Mutating a nanobody against a helix-turn-helix protein

The target is a helix-turn-helix domain-containing protein from Lactobacillaceae, and the binder is a nanobody (VHH). All structures and binding effects here come from computation, not experiment.

Target sequence: MDDAEKYLRTRSQQDPEFASDYKQAKLNQQLGYAVWQLRNDMGLSVKDFAVKIGQTEQEVSAMEDGSKELTVKELAQIAEKTQRKINFQFS

Starting design: QVQLQESGGGLVQAGGSLRLSCKASGIIFFIFILTWYRQAPGKERELVALILSLGRTETVDSVKGRFTISRDNVQNTVYLEMNNLKPEDTAVYYCNARLLITGADYWGQGTQVTVSS

Numbering is sequential along each chain and follows no antibody scheme. In the starting model, the nanobody lies across a mostly helical surface. In CDR1, F29 and F30 rest on target W36, while F32 sits among target Y22, A25, K26 and Q29. CDR2 leucines cover a hydrophobic patch around target Y7, L8 and F18, and binder E58 pairs with target R11. In CDR3, R98 meets the acidic target residues D2 and E5, and L100 and I101 follow the helix from target K26 to Y33. Each trial mutates the template, meaning the best design so far, and is compared with it.

Trial 1. The predicted effect of L100S on affinity is detrimental. Leucine lies against target K26 and Q29, whereas serine hydrogen-bonds to Q29 and no longer reaches K26. The new bond probably does not repay the lost nonpolar contact.

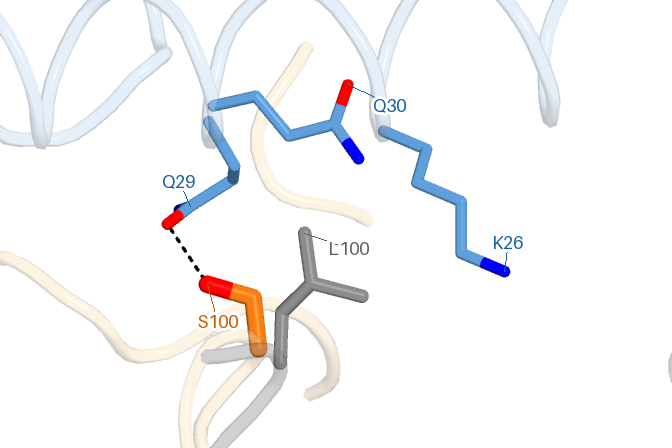
L100S beside target K26, Q29 and Q30, with the old side chain gray, the new one orange and target residues blue, as in all close-ups. Dashes in these pictures mark polar contacts in a single prediction; the description keeps to bonds found in a majority of the models.

Trial 2. Under F29I+I101V, interaction with the target is expected to be strongly disfavoured. In the template, binder F29 rests on target W36 and binder I101 on target Y33. The variant cannot be placed reliably on the target, so no new contacts explain the loss, and either mutation could be responsible.

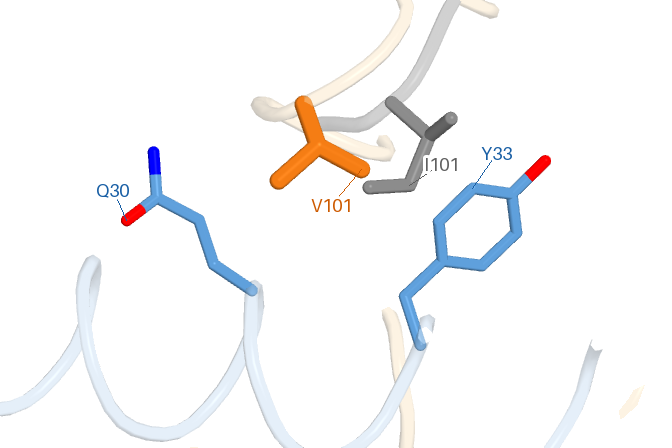
I101V beside target Q30 and Y33.

Trial 3. For R98K, predicted binding is essentially unchanged. Arginine forms salt bridges with target D2 and E5; lysine keeps the first and still touches E5. A positive charge of either kind seems to suit this acidic patch. The template retains arginine.

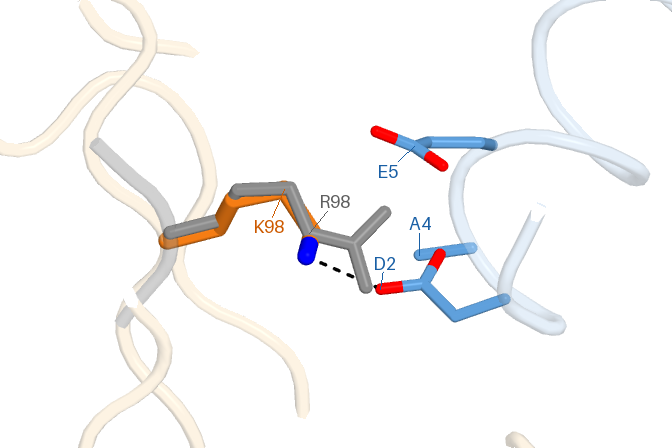
R98K beside target D2, A4 and E5.

Trial 4. If F30G+E58S is made, binding is predicted to be poorer. Glycine gives up the ring that covers target Y33 and W36, and neighbouring binder F29 also loses W36. Serine hydrogen-bonds to target Y7 and R11 but cannot reproduce glutamate's salt bridge to R11. Either loss may matter.

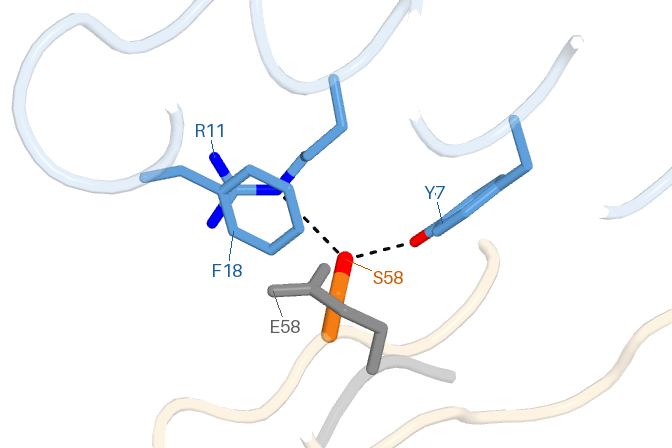
E58S beside target Y7, R11 and F18.

Trial 5. The computed effect of L54N on affinity is beneficial. Leucine touches target A25 and S67, while asparagine stays on A25 and hydrogen-bonds to target D21. An amide plausibly suits this acidic neighbour better than a hydrocarbon does. Elsewhere, binder Y37 gains a hydrogen bond to the backbone of target A4, although binder R56 loses its salt bridge to target D15. L54N joins the template.

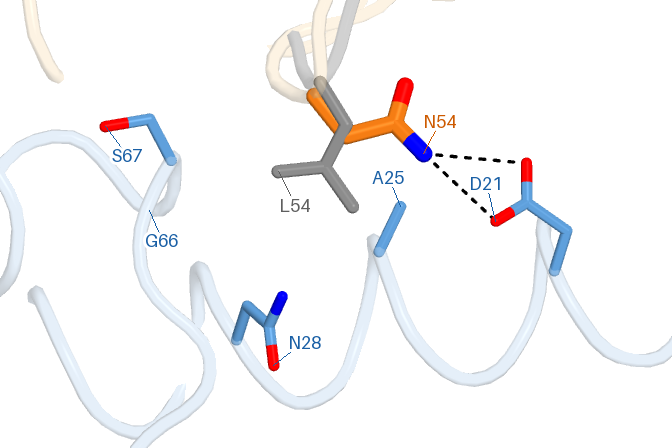
L54N beside target D21, A25, N28, G66 and S67.

Trial 6. With F30R+L100F, the modelled interaction is favoured. Arginine stays on target Y33 but leaves W36. Phenylalanine at 100 keeps leucine's contacts with target K26 and Q29 and extends to Q30, while binder S53 gains a hydrogen bond to target Q29. Broader coverage of the helix may help, though neither mutation is tested alone. Both are carried forward.

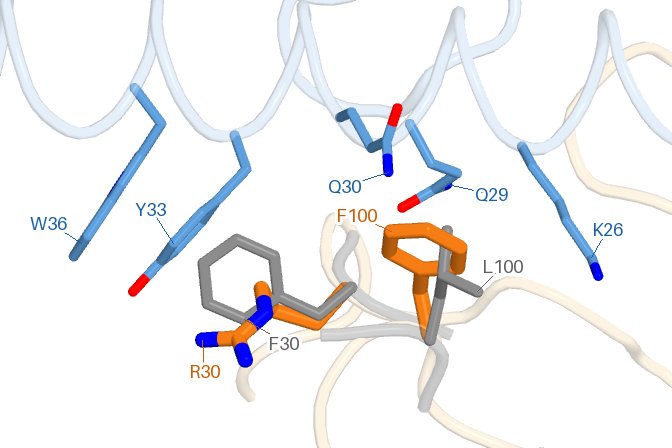
L100F and F30R beside target K26, Q29, Q30, Y33 and W36.

Trial 7. For F29L, the prediction is a large decrease in binding. Phenylalanine lies against target W36 and D65, but the leucine variant yields no dependable arrangement of the complex, so contacts cannot tell us why. Even an exchange between hydrophobic residues can unsettle a model.

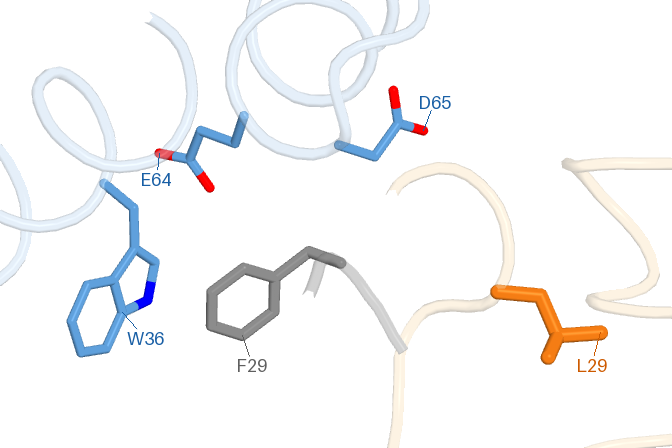
F29L laid onto the earlier design's pose, beside target W36, E64 and D65.

Trial 8. If E58L+F100L is introduced, binding is expected to be much poorer. Leucine at 58 still touches target Y7, R11 and F18 but can form neither the hydrogen bond to Y7 nor the salt bridge to R11. Returning to leucine at 100 gives up target Q30. The nanobody shifts, and its residues 29 and 30 leave target W36 and Y33. Both mutations may contribute.

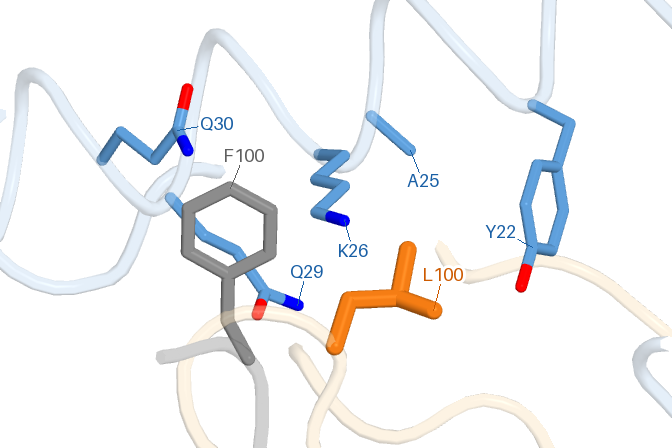
F100L beside target Y22, A25, K26, Q29 and Q30.

Trial 9. The effect of R98L on predicted affinity is strongly detrimental. In this template, arginine forms salt bridges with target D3 and E5. Leucine merely touches E5, and the nanobody moves, losing CDR1 contacts with target Y33 and W36. Since lysine is tolerated here, the charge is probably what matters.

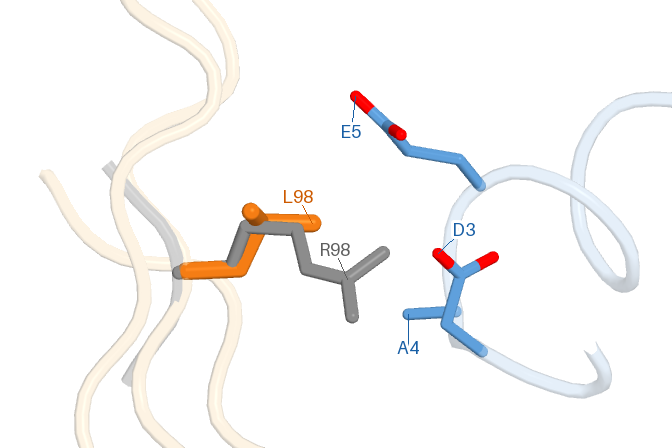
R98L beside target D3, A4 and E5.

Trial 10. Under F29Y+F32I, the computed interaction is disfavoured. Tyrosine preserves the contacts with target W36 and D65. Isoleucine keeps target K26 and Q29 but loses Y22 and A25, which suggests that it underfills the space occupied by the ring. A cost from tyrosine cannot be excluded.

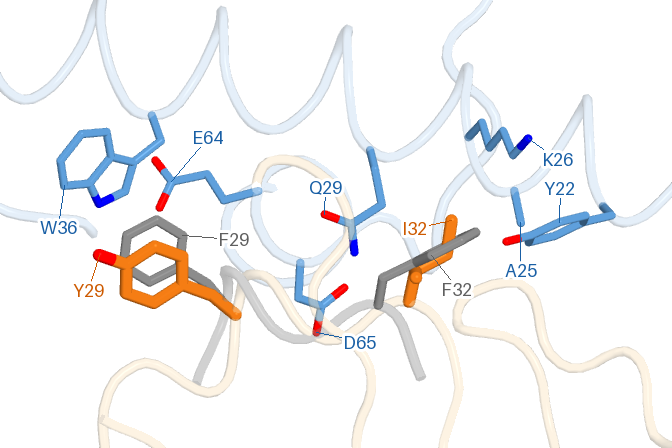
F32I and F29Y beside target Y22, A25, K26, Q29, W36, E64 and D65.

Trial 11. For F32W+R56I, predicted binding decreases. Tryptophan loses contact with target A25, and the backbone hydrogen bond from binder I31 to target Q29 disappears, perhaps because the larger ring displaces the loop. Isoleucine at 56 gives up both the salt bridge to target D21 and the contact with target F18. The two effects cannot be separated.

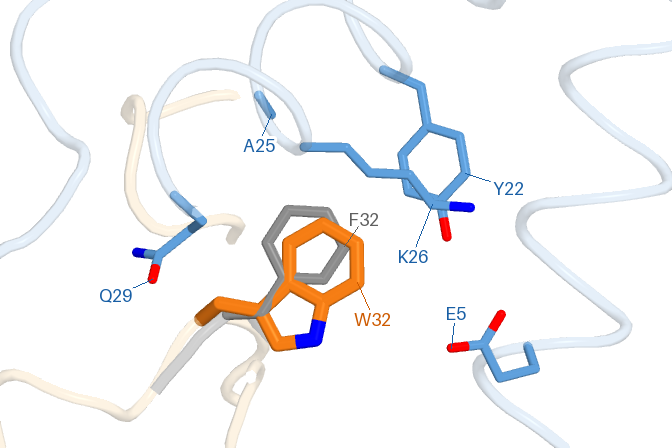
F32W beside target E5, Y22, A25, K26 and Q29.

Trial 12. If F100I+I101F is made, modelled binding is far poorer. The template sets phenylalanine against target K26, Q29 and Q30, and isoleucine against target Y33. Swapping them leaves no trustworthy binding geometry to inspect. Composition is unchanged, so the placement of each shape appears to matter beyond overall hydrophobicity.

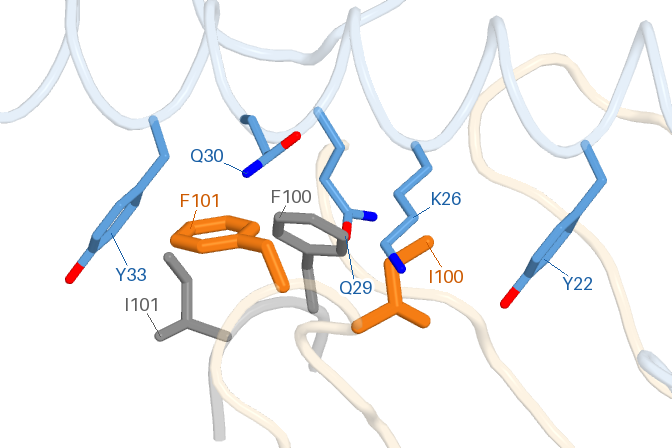
F100I and I101F beside target Y22, K26, Q29, Q30 and Y33.

Trial 13. The expected effect of I33S+E58D on affinity is highly detrimental. Serine loses isoleucine's contact with target L8, while aspartate retains glutamate's bonds to target Y7 and R11. The nanobody shifts, and its residues 29 and 30 lose their former partners. The lost hydrophobic contact or the acid's shorter reach could be the cause.

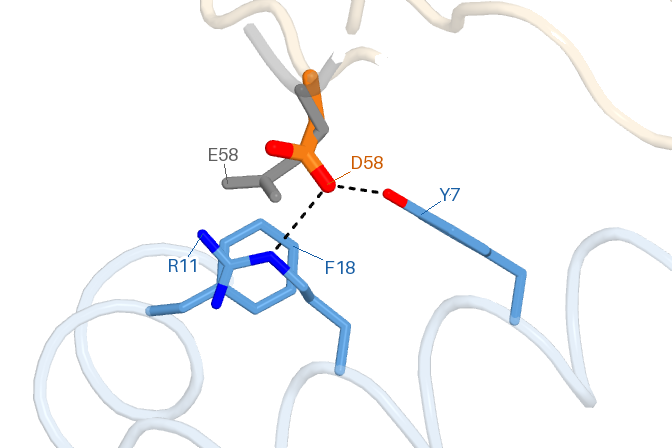
E58D, from I33S+E58D, beside target Y7, R11 and F18.

Trial 14. With R30H+E58D, interaction is predicted to be strongly disfavoured. Binder residue 30 trades target Y33 for D65. Aspartate again keeps the hydrogen bond and salt bridge, though it no longer lies against target Y7. Two poor results with E58D suggest that side-chain length matters, but each includes a second mutation, and the contacts do not clearly explain so large a drop.

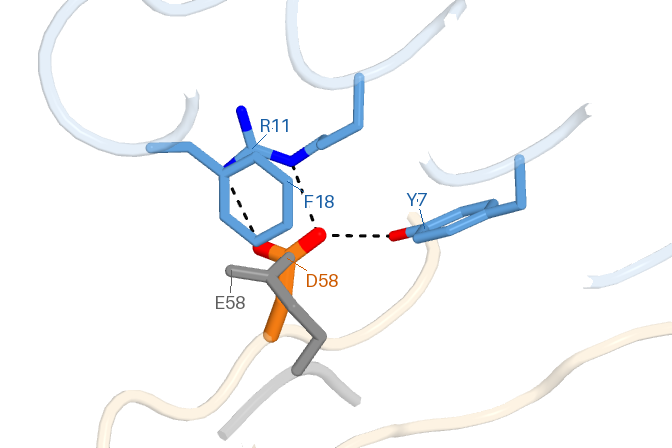
E58D, from R30H+E58D, beside target Y7, R11 and F18.

Trial 15. For F29S+T57A, computed binding increases. Serine keeps target D65 and leaves W36, while binder residue 57 has no stable target contact before or after. Elsewhere, binder V60 reaches target Y7 and binder R98 gains a salt bridge to target D2, but binder I33 and Y37 lose contacts. These exchanges do not readily explain the gain or assign it to one mutation. Both enter the template.

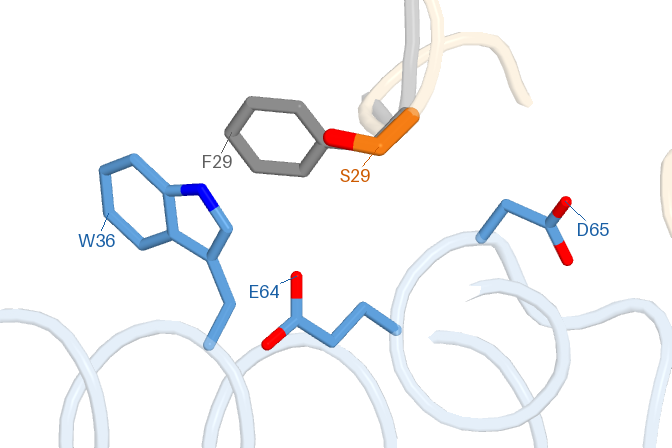
F29S beside target W36, E64 and D65.

Trial 16. If L52P is made, binding is expected to be much poorer. Leucine sits against target Y22 and A25, whereas proline makes no lasting contact with the target. Proline also restricts the backbone and lacks an amide hydrogen, so it may distort CDR2. The template keeps leucine.

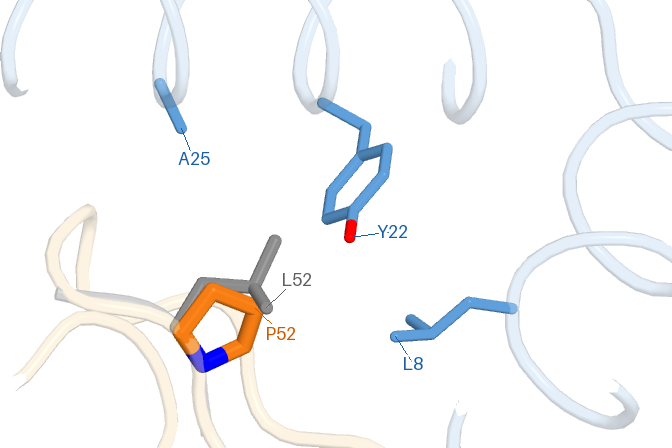
L52P beside target L8, Y22 and A25.

The best design overall comes from trial 15 and carries F29S+F30R+L54N+T57A+L100F. It is predicted to bind far better than the starting design, and its interface is modelled with confidence. In that model, binder R30 touches target Y33 and W36 and hydrogen-bonds to the backbone of target E64. Binder N54 remains on target A25 but no longer shows its hydrogen bond to D21, so that explanation for its benefit is tentative.

Final design: QVQLQESGGGLVQAGGSLRLSCKASGIISRIFILTWYRQAPGKERELVALILSNGRAETVDSVKGRFTISRDNVQNTVYLEMNNLKPEDTAVYYCNARLFITGADYWGQGTQVTVSS

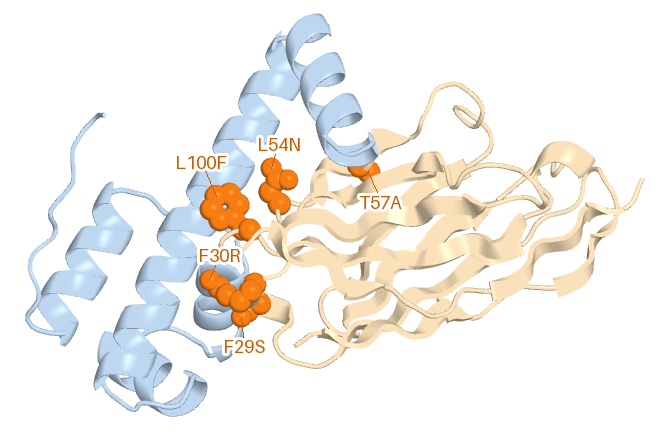
The whole final complex, with the target pale blue, the binder pale orange and side chains that differ from the start shown as orange spheres.

Against this target, the predictions favour well-fitted hydrophobic side chains flanked by complementary charges. Binder F32 and L52 cover target Y22 and A25, while binder F100 and I101 follow the helix from target K26 to Y33. Target Q29 takes hydrogen bonds from binder S53 and the backbone of binder I31. The preferred charges on the binder are glutamate at 58 for target Y7 and R11, arginine at 56 for target D21, and arginine or lysine at 98 for the target's acidic N-terminus. Asparagine is favoured over leucine at binder position 54, and arginine suits position 30. The preferences at 30, 32, 56, 58 and 101 rest on paired mutations and are less certain.

The predictions argue against removing the binder's charge at 98, placing proline at 52, shrinking residue 100 to serine or swapping residues 100 and 101. Binder position 29 follows no simple rule: leucine fares very badly, yet serine, introduced with T57A, belongs to the best design, so the models do not always require an aromatic ring there.